User: How can a nanobody grip a site made of strands and loops where acidic side chains lie beside small polar and hydrophobic ones? The target is a SWIM-type domain-containing protein from a Candidatus Aenigmatarchaeota archaeon.

Target: MLREINLKYNSRIMEKLSVEIVQKGKLLVELGKVSKDLDTEKRVYFSVEGEEEEHSVIFEKGNKEWKCDCKYNSLHNRLCSHIYACMLKEKLI

Starting nanobody: QVQLQESGGGLVQAGESLRLSCAASGGTLSSYNMGWFRQAPGKEREFVASIRWNGTTAYAMDFVKGRFTISRDNSKNTLYLQMNSLKPEDTAVYYCAARDKRRTIHSEGKVDYWGQGTQVTVSS

Here is the predicted structure of the unmutated complex.
């Protein structure tokens, strides 16, 4: 799973994943801020409570691609703490 | 409180297109994440597509991906759903939905305001 994620988010991005992103993601799960809203045959939808707003996180099952509507992911295609939290909740990492 | 009014529904043949509109009054759409839901006879209302309050990100369910496009024009206070390549399975009442811009809107239990619905019927 992690190697596929690196390929989709650029392997150098995963190698540079900050301790801050990991720690924030773990905290989001611990505080119960991640919910799975819809789990369909092809896609899973999550809501993740951020500081100012909830963010939509989507997992595309077919190509194993994660997307989040936060600026860090949507503008820069980088693995954000919201996606990381969803991976933790789904026990993919 | 915002009020939502859908229009553009009707009877069409399979393969044709329709464009639904949702006009908002009593509030401004830029305060809301917006969505479209639909309810076929005998089924529960289901999420179709959503778009962020500022228009930067939009999602659509797999069963309509590539065929339906959600968009918004905040200057006209209107939400749209362009529906192409319509199939009989798309027959349903379509609902416009709004939720505070700080909250997600991709499940029926997470909607603050509903429109009245507009009927879309697709014949073979």
């Amino acid at each position: 799973m992690l190697r596929e994620i690196n390929l989709k988010y650029n392997s150098r991005i995963m190698e540079k994943l900050s301790v801050e992103i990991v720690q924030k993601g773990k905290l989001l799960v611990e505080l119960g801020k991640v919910s799975k809203d819809l789990d369909t045959e092809k896609r899973v939808y999550f809501s993740v409570e951020g500081e100012e707003e909830e963010h939509s996180v989507i997992f595309e099952k077919g190509n194993k691609e994660w997307k989040c509507d936060c600026k860090y992911n949507s503008l820069h295609n980088r693995l954000c703490s919201h996606i990381y939290a969803c991976m933790l909740k789904e026990k993919l990492i | 409180q915002v009020q939502l009014q859908e229009s553009g529904g009707g009877l069409v043949q399979a393969g044709e297109s329709l464009r639904l509109s949702c006009a908002a009054s009593g509030g401004t759409l830029s305060s809301y994440n917006m969505g479209w839901f639909r309810q076929a006879p005998g089924k529960e209302r289901e999420f179709v597509a959503s778009i962020r309050w500022n228009g930067t990100t939009a999602y659509a369910m797999d069963f309509v991906k590539g065929r339906f496009t959600i968009s918004r024009d905040n200057s006209k206070n209107t939400l749209y759903l362009q529906m192409n390549s319509l199939k009989p399975e798309d027959t349903a009442v379509y609902y416009c939905a709004a939720r505070d811009k700080r909250r997600t809107i991709h499940s029926e239990g997470k909607v603050d305001y509903w429109g009245q619905g507009t009927q879309v019927t697709v014949s073979s």

Expert: Burying a charged or polar group costs it water, so the binder must offer a partner in return. All structures and outcomes here come from computation, not measurement. Numbering is sequential along each chain, with no antibody scheme, and the baseline is the best design so far.

User: In the first round, does the binder's N54D/R102K/R103K/H106W gain or lose predicted affinity?

Expert: It loses a great deal, and no reliable pose emerges. Originally, in CDR3, R102 packs against target E53, R103 forms a salt bridge with target E54, and H106 hydrogen-bonds to target D37. Tryptophan may crowd that spot, but no substitution is isolated.

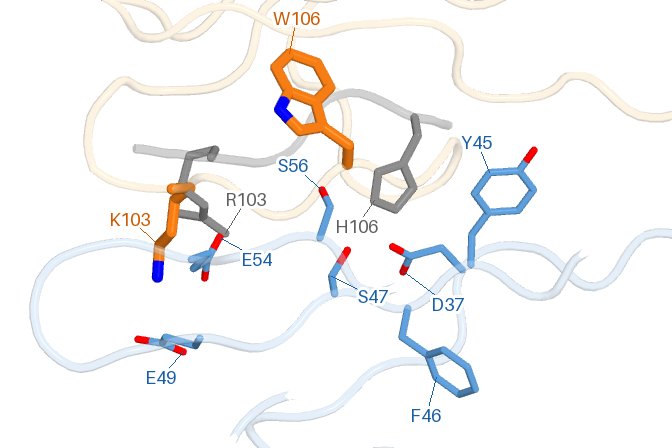
H106W and R103K near target D37, Y45 and E54, with old side chains gray, new ones orange and target residues blue. Dashes in these pictures mark polar contacts in a single prediction; only those that persist from model to model count as bonds in the text.

User: Does S107P compromise predicted binding?

Expert: Yes, and the pose becomes uncertain. S107, in CDR3, has no stable target contact, so proline may be restricting the loop's backbone.

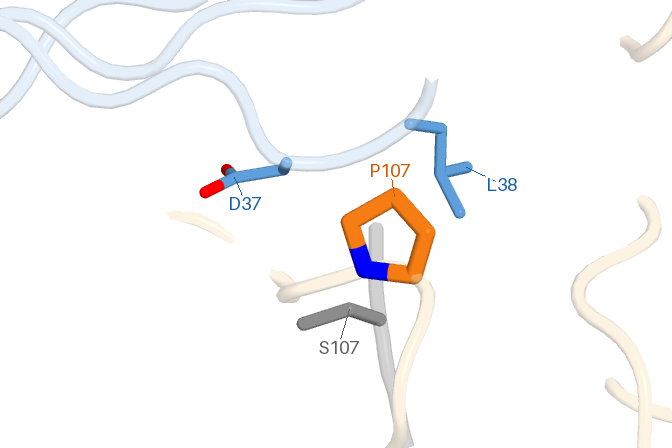
S107P, overlaid on the earlier pose, near target D37 and L38.

User: Is V111P a stronger binder in the model?

Expert: Yes, stronger, so it becomes the baseline. Neither residue at this CDR3 position steadily touches the target. Elsewhere, binder Y59 now packs against target D69, and binder D62 no longer sits near the like-charged target E60. Proline may help indirectly by shaping the loop.

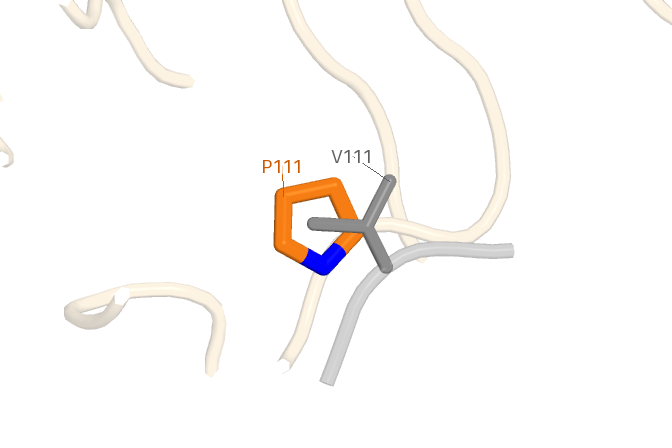
V111P, with no target residue close enough to draw.

User: On this baseline, does S107P gain or lose predicted affinity?

Expert: It loses heavily. The serine only grazes target D37, and proline leaves no dependable pose, again suggesting a backbone effect.

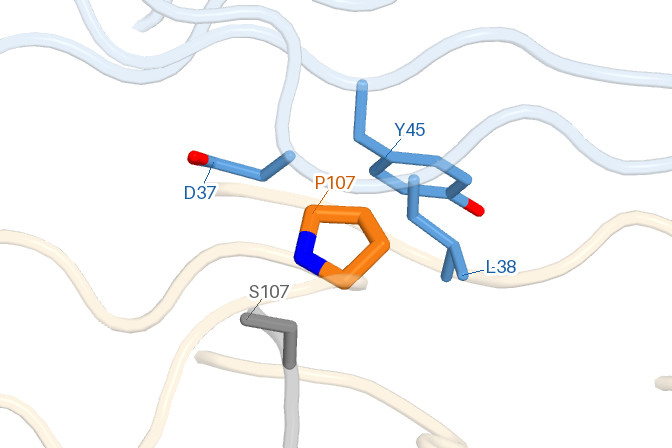
S107P, overlaid on the earlier pose, near target D37, L38 and Y45.

User: Does Y59R/K101S/T104A/S107M compromise modelled binding?

Expert: Yes, it does. In CDR2, R59 hydrogen-bonds to target S56 and still touches I58, but loses tyrosine's contact with target D69. In CDR3, A104 keeps a backbone hydrogen bond to target E54 while giving up threonine's packing and side-chain hydrogen bonds. S101 and M107 make no steady contact. Lost packing plausibly contributes.

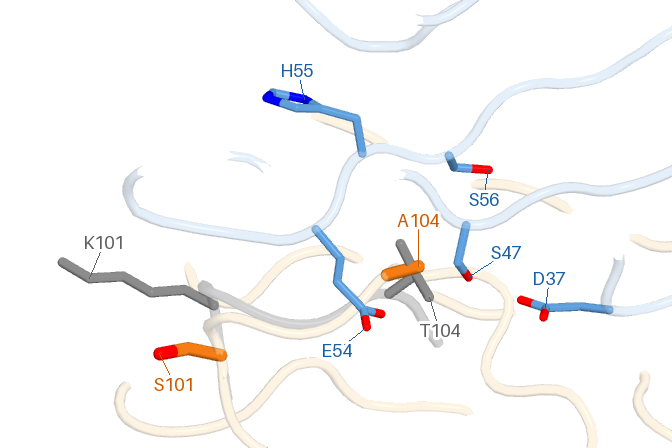
T104A and K101S near target S47, E54, H55 and S56.

User: Is T57S/K101Y/T104S/S107E predicted to bind more strongly?

Expert: No, far more weakly, without a convincing pose. The serines each remove a methyl group, from T57 against target D69 and from T104 against the target's E54–S56 stretch. E107 may also repel target D37.

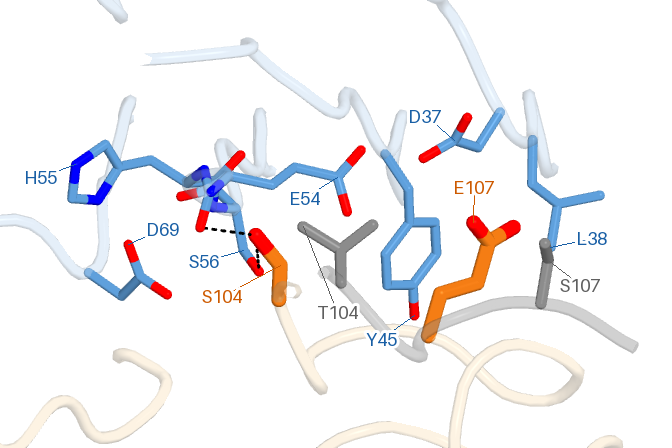
T104S and S107E near target D37, E54 and S56.

User: Does E108G raise or lower predicted affinity?

Expert: It lowers it sharply, leaving the pose unresolved. E108, in CDR3, makes no lasting target contact, so contacts don't explain this.

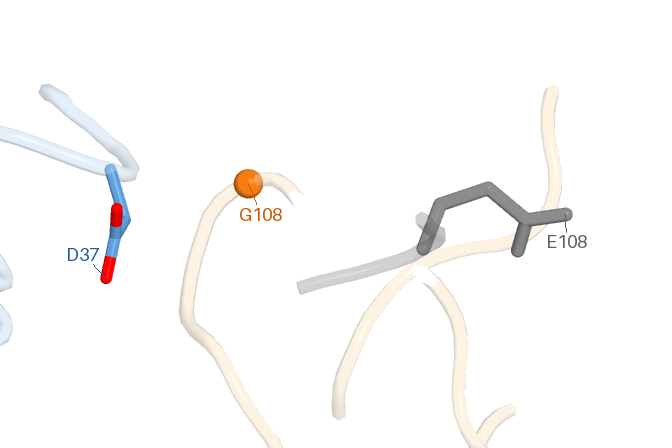
E108G, overlaid on the earlier pose, near target D37.

User: Does R52L/Y59R/R102S/H106S compromise computed binding?

Expert: Yes, severely, and no trustworthy pose remains. Leucine cannot reproduce the salt bridges from CDR2's R52 to target E53 and D69. Serine is probably too short to replace H106, which in this baseline hydrogen-bonds to target D37, S47 and S56.

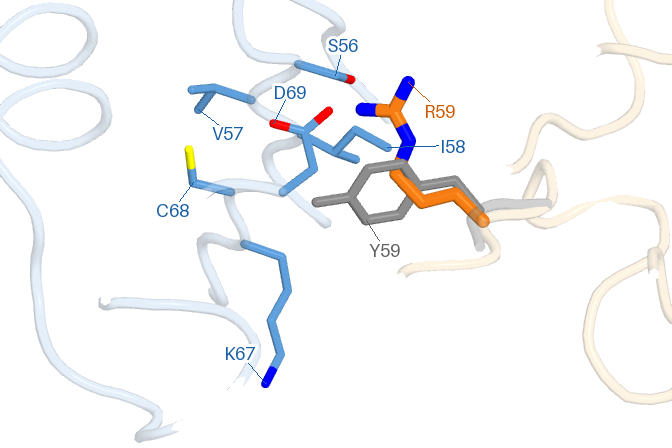
Y59R, overlaid on the earlier pose, near target S56, I58 and D69.

User: Is T104L a stronger binder in the prediction?

Expert: No, much weaker, with no settled pose. T104 fits against target S47, E54, H55 and S56. Leucine is longer and branches farther from the backbone, so it may not fit.

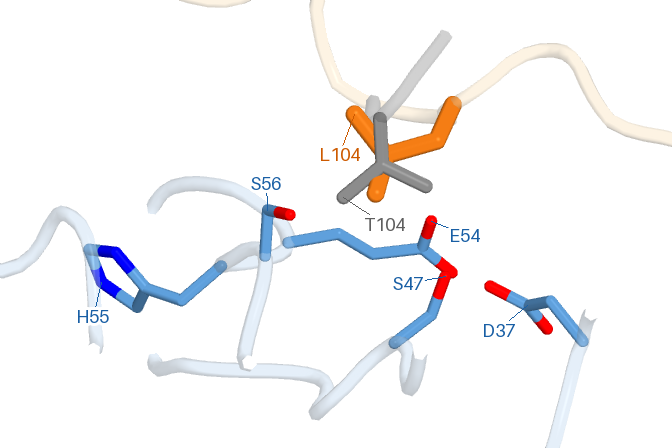
T104L near target S47, E54, H55 and S56.

User: Does L29I gain or lose predicted affinity?

Expert: Neither, and the baseline stays. This CDR1 position has no steady target contact with either residue.

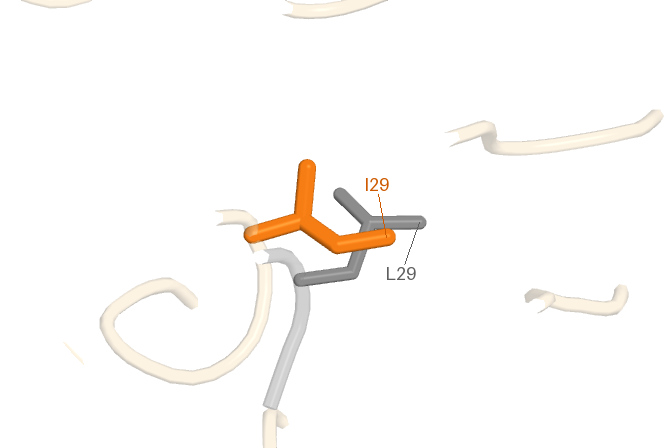
L29I, with no target residue within drawing range.

User: Does R52Y/T57I/Y59F/R102K compromise predicted binding?

Expert: Yes, greatly, and the model cannot place the binder reliably. Three substitutions remove polar groups around target D69: R52's charge, T57's hydroxyl and the Y59 hydroxyl that could account for its hydrogen bond to that residue's backbone. The acid may be left poorly partnered.

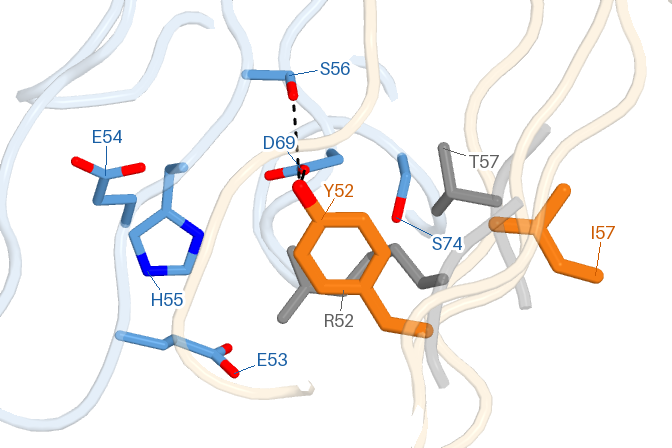
R52Y and T57I near target E53, E54 and D69.

User: Is Y59H/K101L/R102D/R103S modelled as stronger?

Expert: No, far weaker, with an uncertain pose. It strips positive charge from CDR3, including R103's salt bridge to target E54, and adds an acid where R102 meets target E53. Repulsion is a reasonable guess.

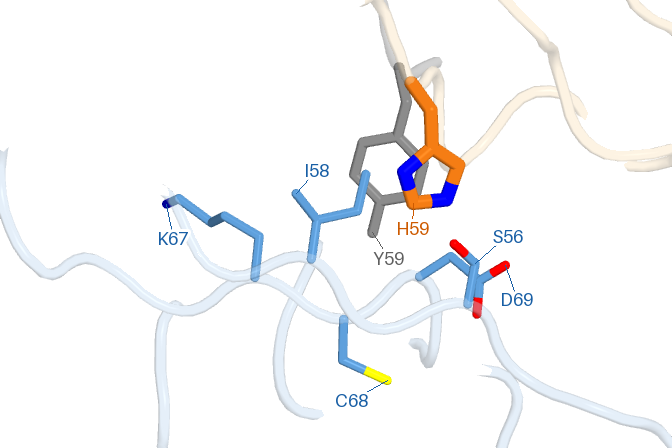
Y59H, overlaid on the earlier pose, near target S56, I58 and D69.

User: Does R52I/R99Y/R102M/R103Y gain or lose computed affinity?

Expert: It loses badly, and no credible pose appears. Neutral residues replace arginines facing target E53, E54 and D69, probably leaving that acidic patch uncompensated.

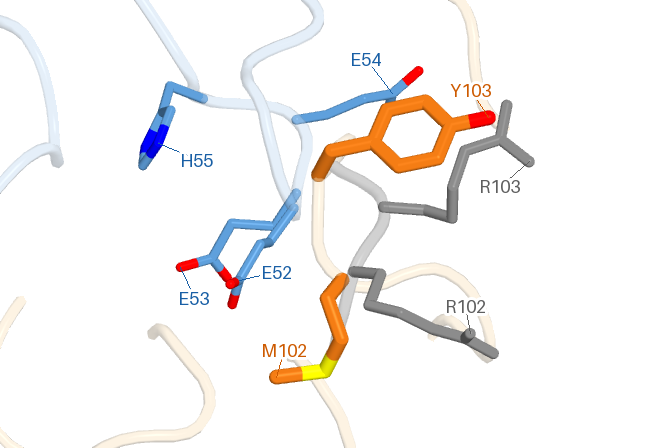
R103Y and R102M, overlaid on the earlier pose, near target E52, E53 and E54.

User: Does R52E/T57S/Y59R/H106R compromise modelled binding?

Expert: Yes, drastically, with no dependable pose. E52 reverses the charge facing target E53 and D69, and arginine may not reproduce H106's compact hydrogen bonding. Their shares of the loss can't be separated.

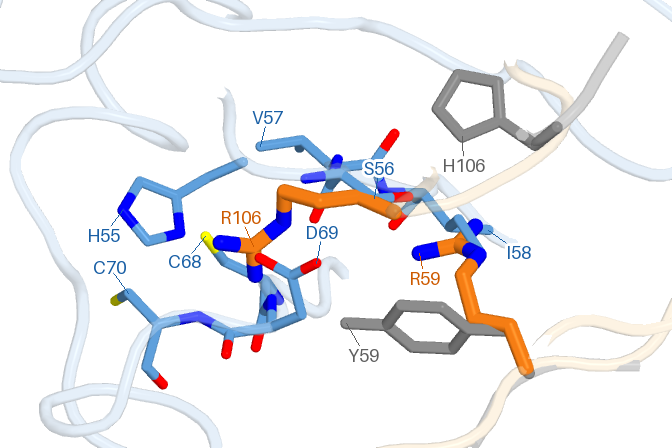
H106R and Y59R, overlaid on the earlier pose, near target S56, I58 and D69.

User: Is T57S/R99K/K101M/H106L expected to bind more strongly?

Expert: No, much more weakly, and its placement is unclear. R99 and K101 only brush the target. The likelier cost is leucine, which lacks H106's ring nitrogens for bonding to target D37, S47 and S56.

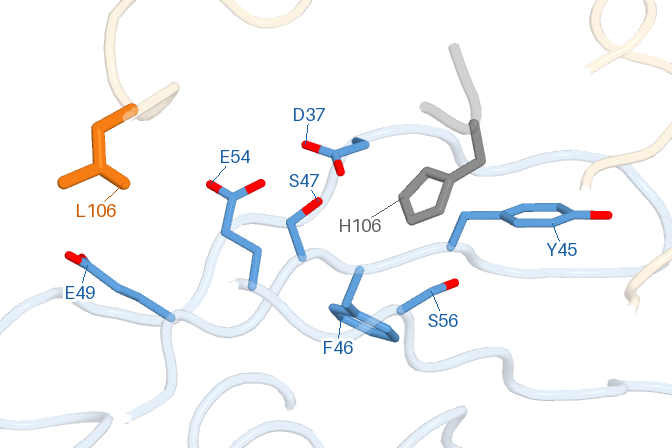
H106L, overlaid on the earlier pose, near target D37, Y45, S47 and S56.

User: Does R52S gain or lose predicted affinity?

Expert: It loses affinity. The salt bridges to target E53 and D69 disappear, and serine makes no steady contact. The framework gains contacts, F47 with target L38 and D62 with target R43, but they apparently don't compensate. This round isolates the arginine's value.

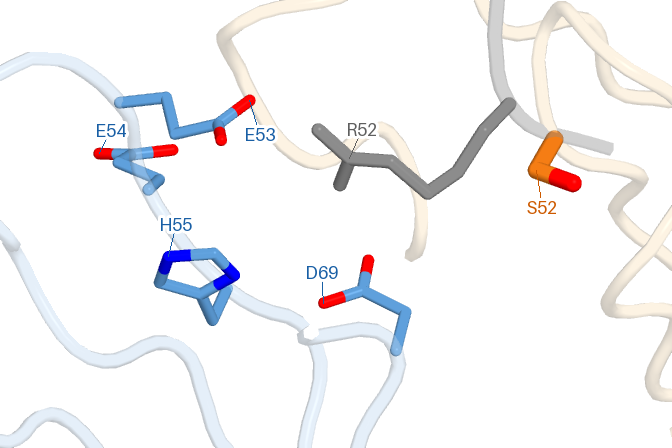
R52S near target E53 and D69.

User: Does R102Q compromise predicted binding?

Expert: Yes, it does. Glutamine keeps the packing on target E53 and the backbone hydrogen bond with target E54, though binder Y59 slips off target D69. Positive charge may matter here even without a salt bridge.

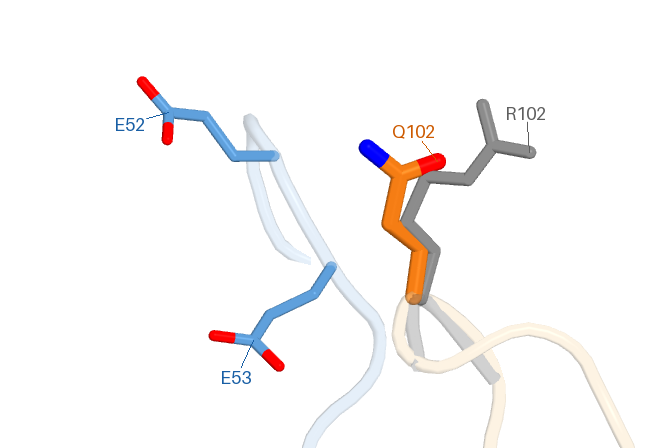
R102Q near target E52 and E53.

User: Is L29I/R102K/R103K/H106G stronger in the model?

Expert: No, far weaker, with no reliable pose. The lysines preserve charge, and L29I alone makes little difference. That points toward losing H106's ring, which packs against target Y45, although lysine may also be a poor stand-in for arginine.

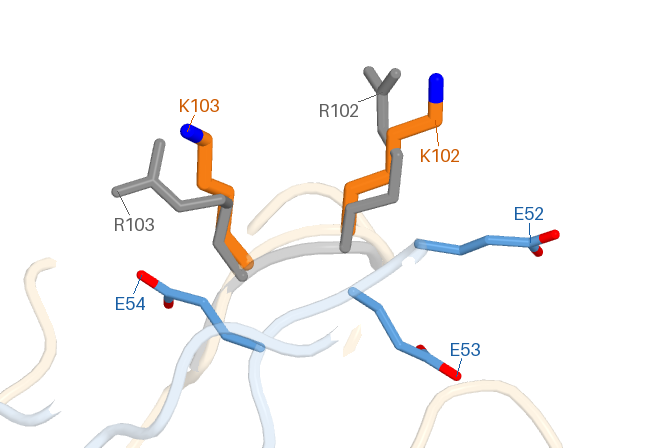
R102K and R103K, overlaid on the earlier pose, near target E52, E53 and E54.

User: Does T56G/T104V/S107P/E108G gain or lose predicted affinity?

Expert: It gains greatly and becomes the baseline, with a shifted pose. V104, shaped like threonine, gives up the side-chain hydrogen bonds but keeps the backbone bond to target E54 and packing along E54–S56. P107 now rests against target Y45, G108 skims target D37 and L38, and G56 in CDR2 makes no steady contact. Binder Y59 leaves target D69 to pack against and hydrogen-bond with target Y45.

S107P and E108G each hurt alone, so the substitutions seem to cooperate, perhaps with glycine letting the loop accommodate proline. None can take sole credit.

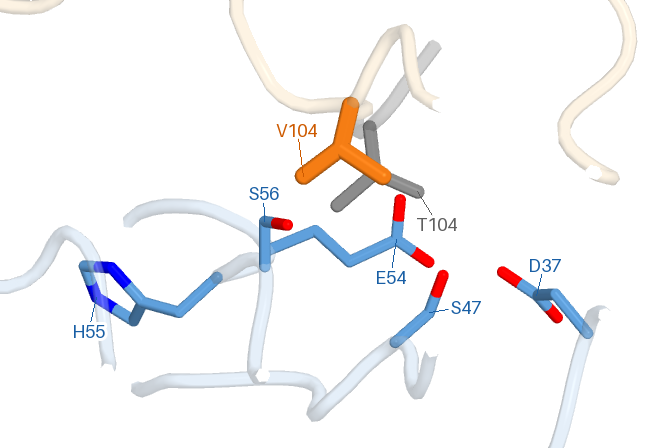
T104V near target E54, H55 and S56.

User: Which design is best overall?

Expert: The one carrying T56G/T104V/S107P/E108G/V111P. It is predicted to bind far better than the start, with moderate confidence in its interface.

Final nanobody: QVQLQESGGGLVQAGESLRLSCAASGGTLSSYNMGWFRQAPGKEREFVASIRWNGGTAYAMDFVKGRFTISRDNSKNTLYLQMNSLKPEDTAVYYCAARDKRRVIHPGGKPDYWGQGTQVTVSS

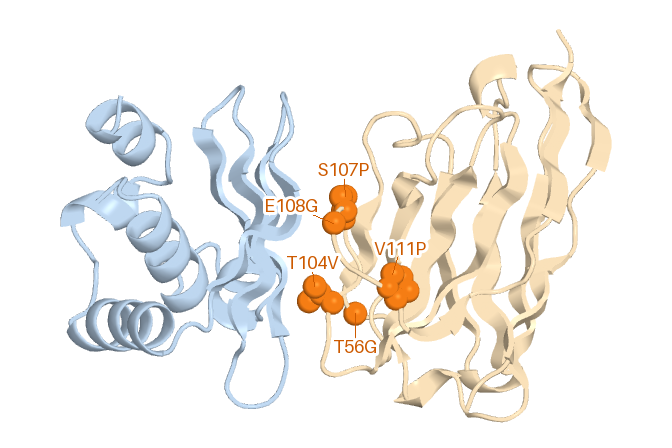
The final complex, with the target pale blue, the binder pale orange and side chains that differ from the start as orange spheres.

User: What does this target want from a binder?

Expert: The predictions favor positive charge facing its acidic patch: R52 for target E53 and D69, R103 for target E54, and R102 along the target's E51–E54 backbone. Single substitutions support R52 and R102, while R103 changes only in combinations. Framework D62 pairs with target K42 and R43.

Against the strands, they favor compact, beta-branched threonine or valine at binder position 104, and histidine at 106 for target D37, S47 and S56, though that histidine is never replaced alone. Binder Y59 and P107 pack around target Y45, and P111 seems to help indirectly.

They disfavor neutralizing or reversing the arginines' charge, putting leucine at 104, and introducing P107 or G108 without the accompanying substitutions.